The binder covers a largely hydrophobic surface on mitofissin from Saccharomyces cerevisiae: a long helix rich in leucine, isoleucine and valine, the loop that follows it, and part of a further helix.

Target sequence: MTLVGKLVHISIDLVLVSTCLAGIKRNTGLTPKLETLDNQTMRNYMKRYLNLGESVYDYSVATCGSSTYFARK

The starting design is an 80-residue minibinder with three helices: HNPAAAFIEIMTYIGNGEHDKAVESMISIATDDREVAKRVEAAAGGDDDVRDTAKFQADFNKSLIPLLKQFLADTRAANN

Predicted structure:
């Protein structure tokens, strides 16, 4: 696997992790607390990262027309 | 690891209400990916675009891991 291919794989993993975190937020209302990060620039990137996951999650739910959460009735 | 398989496994944990197991899997992925990114950075040589991207990904995962570990504790408290 090429070096670029490895970087693409990590990017996909990051998006999937963010989407799953959005799923937990929808189920529990819980989300990671960003104030524990000392670096303001990284805190801002992480905030945007979590917002991305919420957008991806909500888009996926709306597009599929199906629920990925079986307990919701 | 296969991203699609990992995604399905994690979403299955979330659907079952096993949020702590979902977060544990995310920590494992972030840890493995940080190490891969560090190896890509070291292997990039003179390719500045690859090296700089790998460095950013390694630094991002380095910050993400402790965030996820703290979050794991939150999900465990909520389960009880």
């Amino acid at each position: 696997m090429t070096l670029v291919g490895k970087l693409v794989h990590i990017s996909i993993d990051l998006v999937l992790v963010s989407t799953c975190l959005a799923g937990i937020k929808r189920n529990t209302g819980l989300t990671p607390k960003l104030e524990t990060l000392d670096n303001q620039t990284m805190r801002n990137y992480m905030k945007r990262y979590l917002n991305l996951g919420e957008s991806v999650y909500d888009y996926s739910v709306a597009t599929c027309g199906s629920s990925t959460y079986f307990a919701r009735k | 690891h296969n991203p699609a398989a990992a995604f399905i496994e994690i979403m299955t944990y979330i659907g079952n209400g096993e949020h702590d197991k979902a977060v544990e899997s995310m920590i494992s992925i972030a840890t493995d990916d940080r190490e891969v990114a560090k190896r890509v950075e070291a292997a990039a040589g003179g390719d500045d675009d690859v090296r700089d991207t790998a460095k950013f990904q390694a630094d991002f995962n380095k910050s993400l891991i402790p965030l996820l570990k703290q979050f794991l504790a939150d999900t465990r408290a909520a389960n009880n």

All structures and binding outcomes here are computed rather than measured. Each trial edits the parent, meaning the best binder so far.

Trial 1 changes glutamine 57 to isoleucine in helix 3. The glutamine lies against target Leu7 and Ile10, hydrogen bonding to Ser11 and the Leu7 backbone. Predicted affinity is about the same, and the parent stays. Isoleucine keeps only the Ile10 contact, suggesting that those hydrogen bonds bring little net benefit.

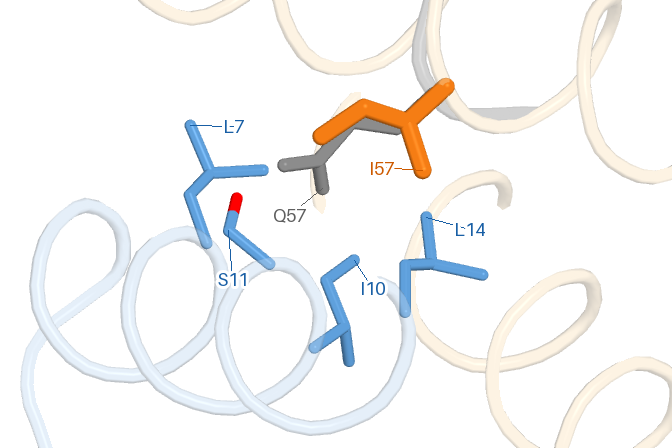
Glutamine 57 to isoleucine, with the old side chain gray, the new one orange, and target Leu7, Ile10, Ser11 and Leu14 blue. The close-ups each come from a single predicted structure, whose polar contacts are dashed; the discussion ignores those that don't recur across predictions.

Trial 2 combines arginine 34 to phenylalanine and lysine 38 to glutamate in helix 2 with valine 50 to isoleucine in helix 3. Only the valine has a steady target partner, Leu3. The set is predicted to be tolerated, without gain, and is not kept. Ile50 also reaches target Val4, apparently to little effect, while the other two stay off the interface.

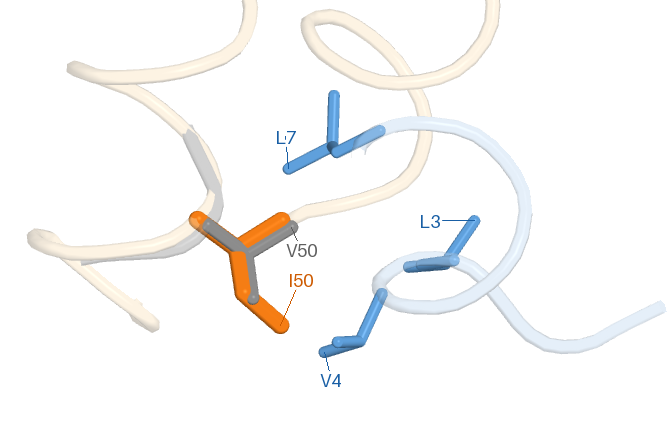
Valine 50 to isoleucine beside target Leu3, Val4 and Leu7.

Trial 3 changes isoleucine 14 to leucine in helix 1 and glutamine 70 to tyrosine in helix 3. Ile14 rests on target Cys20 and Ile24 and makes a backbone hydrogen bond to Asn27; Gln70 hydrogen bonds to target Thr36. The pair comes out behind in the prediction and is dropped. Both replacements keep their packing partners, but those hydrogen bonds disappear, as does one from binder His19 to target Asn27. These losses may explain the result, though neither edit can be singled out.

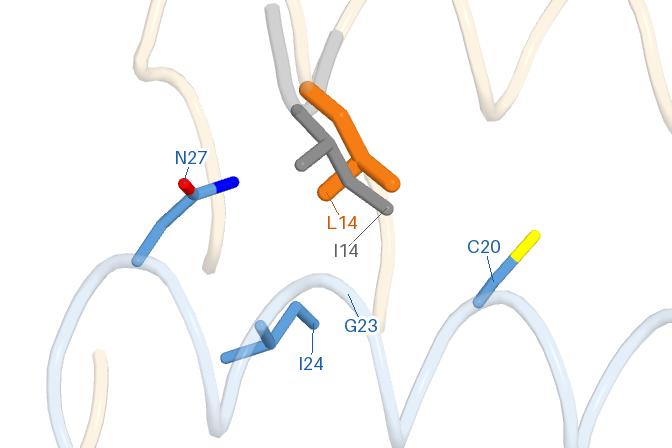
Isoleucine 14 to leucine near target Cys20, Gly23, Ile24 and Asn27.

Trial 4 changes proline 66 to lysine, at a helix 3 position with no steady target contact. Predicted affinity rises slightly, and the edit is kept. Lys66 lies against target Thr36 and hydrogen bonds to its backbone, while binder Ser63 gains contact with target Leu37. The new contacts probably help, as may removing a proline, which interrupts a helix's backbone hydrogen bonding.

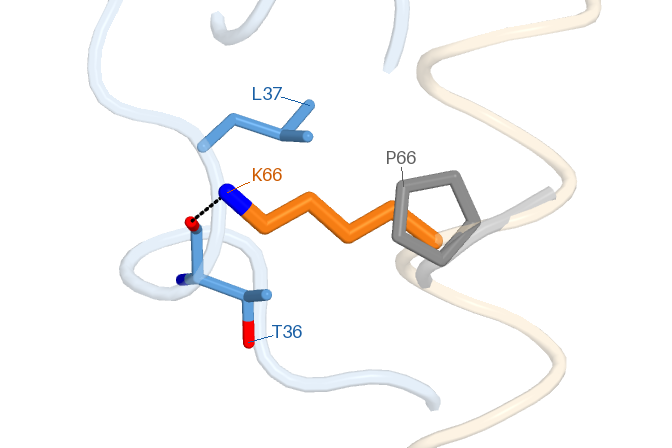
Proline 66 to lysine beside target Thr36 and Leu37.

Trial 5 pairs glutamate 9 to arginine, off the interface in helix 1, with glutamine 57 to leucine, where the old residue meets target Leu7, Ile10 and Ser11. The design comes out slightly ahead in the prediction and becomes the parent. Leu57 keeps the Leu7 and Ile10 packing without the hydrogen bonds, and Arg9 finds no steady partner. Leucine suits these nonpolar neighbors, but either edit could account for the gain.

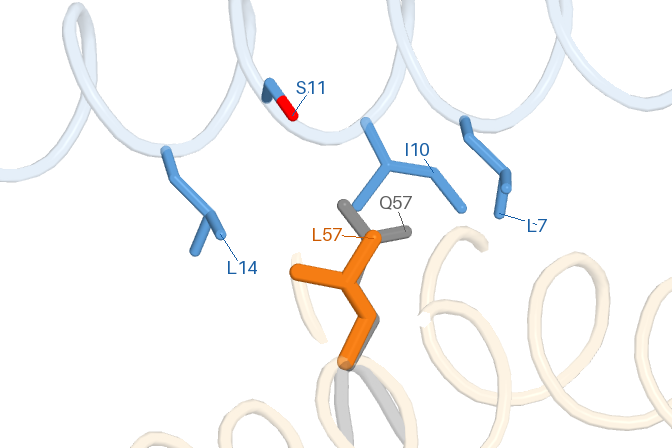
Glutamine 57 to leucine among target Leu7, Ile10, Ser11 and Leu14.

Trial 6 changes valine 36 to glutamate in helix 2 and aspartate 52 to serine in helix 3. Val36 touches target Lys6 and Ile10; Asp52 has no steady contact. Predicted affinity hardly moves, so the parent stands. Glu36 keeps the Ile10 contact and forms a salt bridge with Lys6, but binder His1 and His19 lose hydrogen bonds to target Asp13 and Asn27, respectively. Gains and losses may cancel.

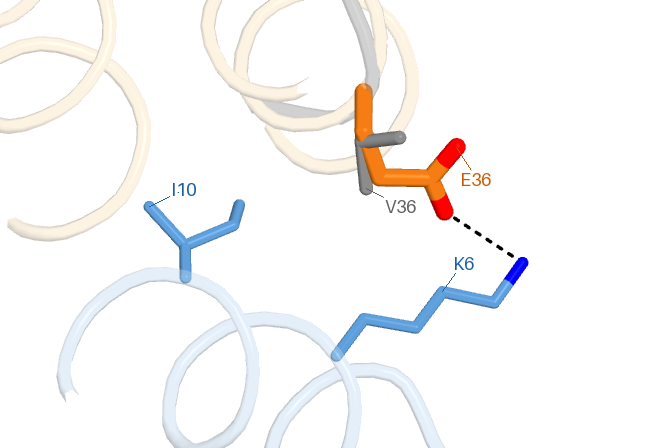
Valine 36 to glutamate beside target Lys6 and Ile10.

Trial 7 changes leucine 57 to serine, replacing a side chain that meets target Leu7 and Ile10. The edit is predicted to be neutral and is not adopted. Serine only grazes Ile10, so packing from this position seems to contribute little.

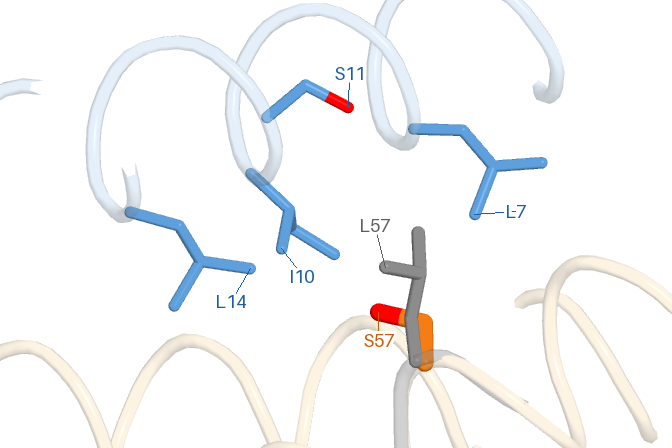
Leucine 57 to serine with target Leu7, Ile10, Ser11 and Leu14.

Trial 8 combines isoleucine 8 to threonine, off the interface in helix 1, with phenylalanine 71 to leucine and threonine 75 to isoleucine in helix 3. Phe71 spans target Leu21, Ile24 and loop residues Leu30, Thr31 and Pro32, while Thr75 just brushes Leu30. Predicted affinity is higher, and all three edits carry forward. Leu71 keeps only the loop contacts, Ile75 settles against target Leu30, and Thr8 has no steady partner. A better hydrophobic fit along the loop is plausible, although no edit is tested alone.

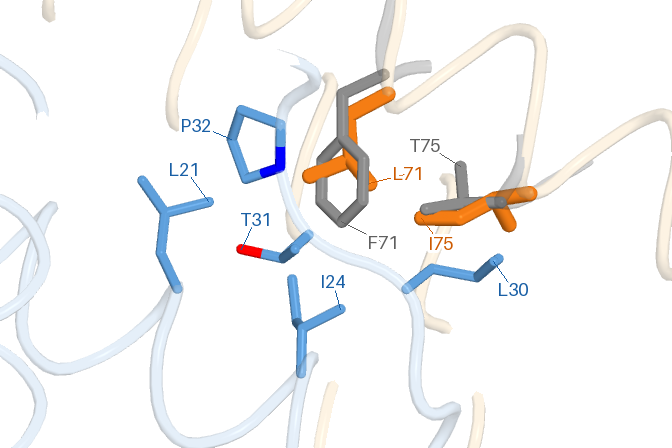
Phenylalanine 71 to leucine and threonine 75 to isoleucine, with target Leu21, Ile24, Leu30, Thr31 and Pro32.

Trial 9 changes aspartate 33 to phenylalanine and valine 40 to isoleucine, both in helix 2. Asp33 touches target Ile10 and the similarly charged Asp13; Val40 touches target Leu3, Lys6 and Leu7. Predicted affinity falls sharply, and the pair is discarded. Phe33 contacts target Ile10, Ser11 and Leu14, Ile40 loses target Lys6, and binder Ile14 loses its hydrogen bond to target Asn27. Added bulk may shift the helices enough to outweigh any relief of charge repulsion.

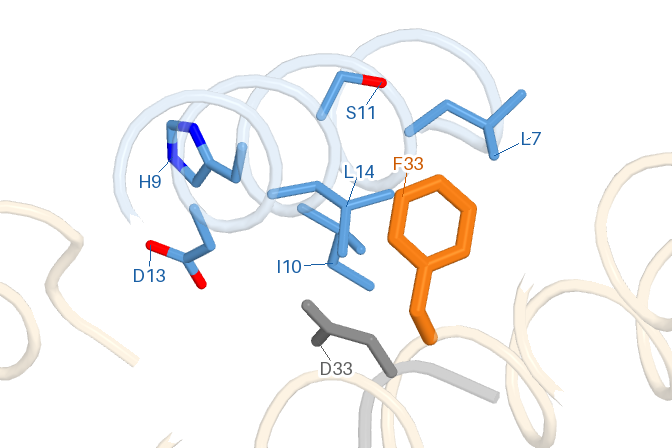
Aspartate 33 to phenylalanine near target Ile10, Ser11, Asp13 and Leu14.

Trial 10 brings together threonine 8 to isoleucine, valine 36 to glutamate and leucine 57 to glutamine. Thr8 is off the interface, Val36 meets target Lys6 and Ile10, and Leu57 meets target Leu7 and Ile10. The prediction is level with the parent, which stays. Glu36 forms its salt bridge to target Lys6 and Gln57 regains its hydrogen bonds. Such polar contacts may only repay the cost of shedding water.

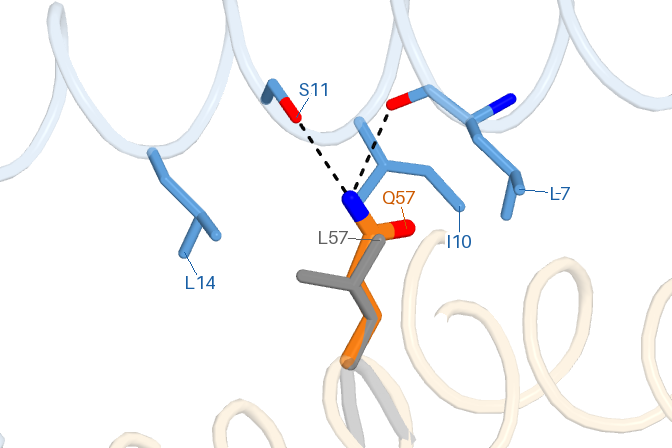
Leucine 57 to glutamine beside target Leu7, Ile10, Ser11 and Leu14.

Trial 11 changes serine 63 to glycine and leucine 68 to phenylalanine in helix 3. Ser63 touches target Leu37 and Met42, and Leu68 touches target Leu21. Together they are predicted to impair binding, and neither is kept. Phe68 adds target Val17, but Gly63 makes only glancing contact and binder Lys66 loses its packing against target Thr36. Glycine may loosen the helix, or the ring may crowd its neighbors.

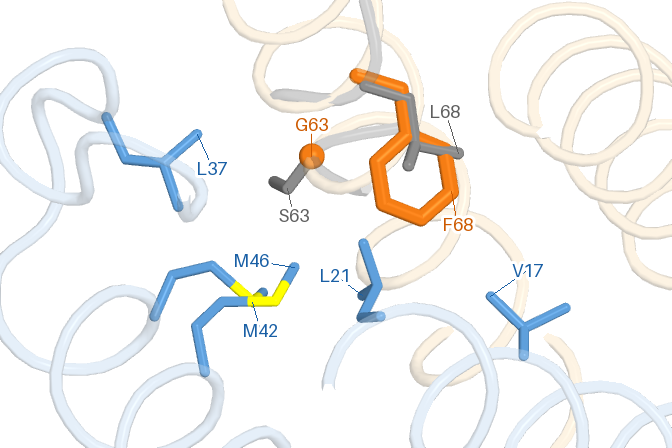
Serine 63 to glycine and leucine 68 to phenylalanine, with target Val17, Leu21, Leu37, Met42 and Met46.

Trial 12 makes three edits in helix 2: methionine 26 to isoleucine, valine 36 to glutamate and valine 40 to glutamate. Met26 covers target Val17, Cys20 and Leu21, and the valines together cover target Leu3, Lys6, Leu7 and Ile10. The set is predicted to be very damaging and is dropped. Ile26 loses target Cys20, both glutamates pair with target Lys6, and the hydrogen bonds to target Asn27 vanish. Since Glu36 is tolerated in other combinations, the likelier causes are poorer packing from Ile26 or placing Glu40's charge against leucines.

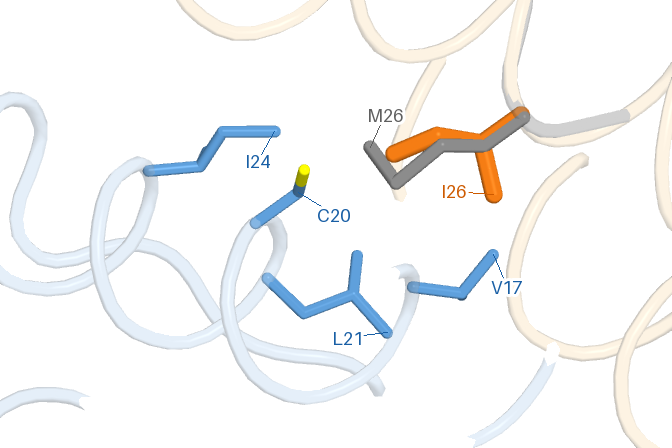
Methionine 26 to isoleucine near target Val17, Cys20, Leu21 and Ile24.

Trial 13 changes aspartate 33 to tryptophan and isoleucine 75 to tyrosine. The aspartate meets target Ile10 and Asp13, and the isoleucine meets target Leu30. Predicted affinity is far lower, so the parent remains. Trp33 adds target His9 and a hydrogen bond to Asp13, and Tyr75 adds target Thr28, yet binder Pro3, Phe7 and Ile29 all lose some packing. The large rings may disturb the surrounding fit, though their effects cannot be separated.

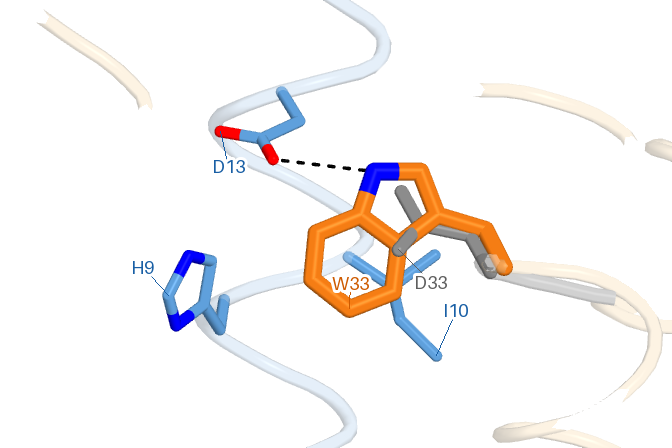
Aspartate 33 to tryptophan beside target His9, Ile10 and Asp13.

Trial 14 changes isoleucine 14 to tyrosine, where the old residue contacts target Cys20, Ile24 and Asn27. The edit comes out behind in the prediction and is set aside. Tyr14 lies on target Gly23 and Ile24, giving up Cys20 and the Asn27 hydrogen bond, while binder Pro3 and Phe7 lose contacts. As leucine also loses that bond, isoleucine's shape may help seat helix 1.

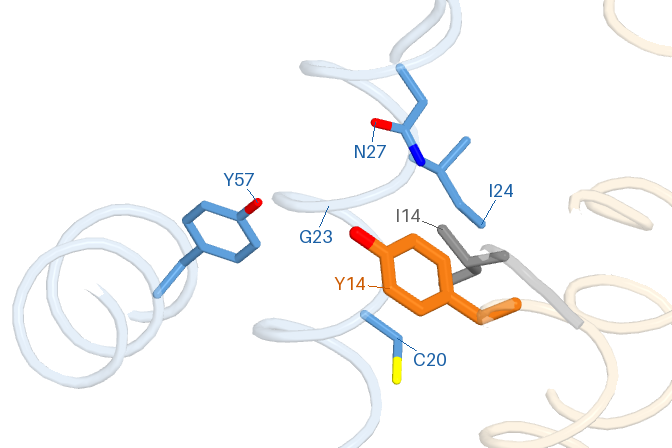
Isoleucine 14 to tyrosine with target Cys20, Gly23, Ile24, Asn27 and Tyr57.

Trial 15 changes asparagine 2 to proline in the binder's opening loop, where the asparagine has no steady target contact. The edit is predicted to improve binding slightly and is kept. Proline has no steady partner either, and binder Pro3 and Phe7 lose target Ile12 and Thr19, respectively. The contacts do not explain the gain.

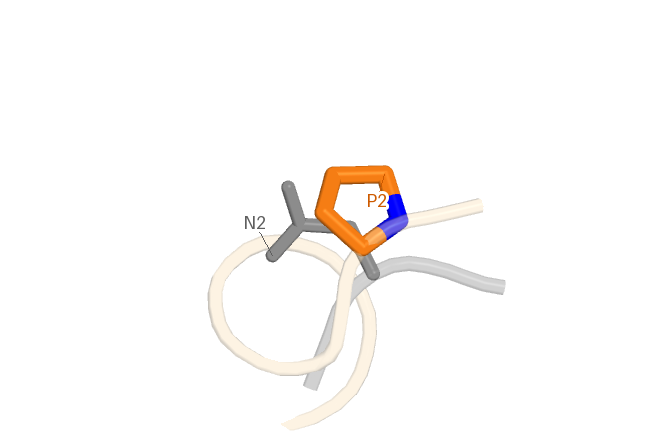
Asparagine 2 to proline, with no target residue close enough to be drawn.

The best design overall carries Pro2, Thr8, Arg9, Leu57, Lys66, Leu71 and Ile75. It comes out far ahead of the start in the prediction, with a confidently modelled interface.

Final sequence: HPPAAAFTRIMTYIGNGEHDKAVESMISIATDDREVAKRVEAAAGGDDDVRDTAKFLADFNKSLIKLLKQLLADIRAANN

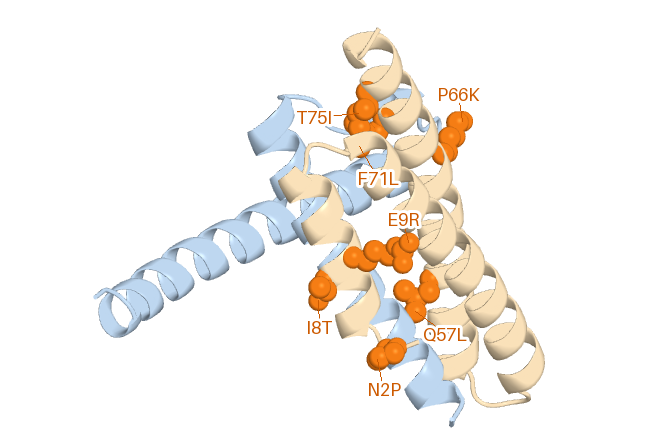
The final complex, with the target pale blue, the binder pale orange, and side chains that differ from the start as orange spheres.

The predictions favor a closely fitted hydrophobic face against mitofissin. Along the target's long helix, they favor retaining the binder's Ile14, flexible Met26 and small, nonpolar Val40, together with the hydrogen bonds from Ile14 and His19 to target Asn27. Binder Phe7 also covers this helix, and Phe60, Leu64 and Leu67 cover the patch around target Met46, though these four go untested. Near the target's loop, the favored combination is lysine at binder position 66 and aliphatic side chains at 71 and 75, with Ser63, Leu68 and Gln70 retained. Positions 36 and 57 accept polar or nonpolar residues.

The predictions disfavor tyrosine at binder position 14. On the less certain evidence of combined edits, they also argue against large aromatics at 33, extra bulk or charge at 40, and glycine at 63. An added contact tends to offer no predicted advantage when it unsettles the rest of the interface.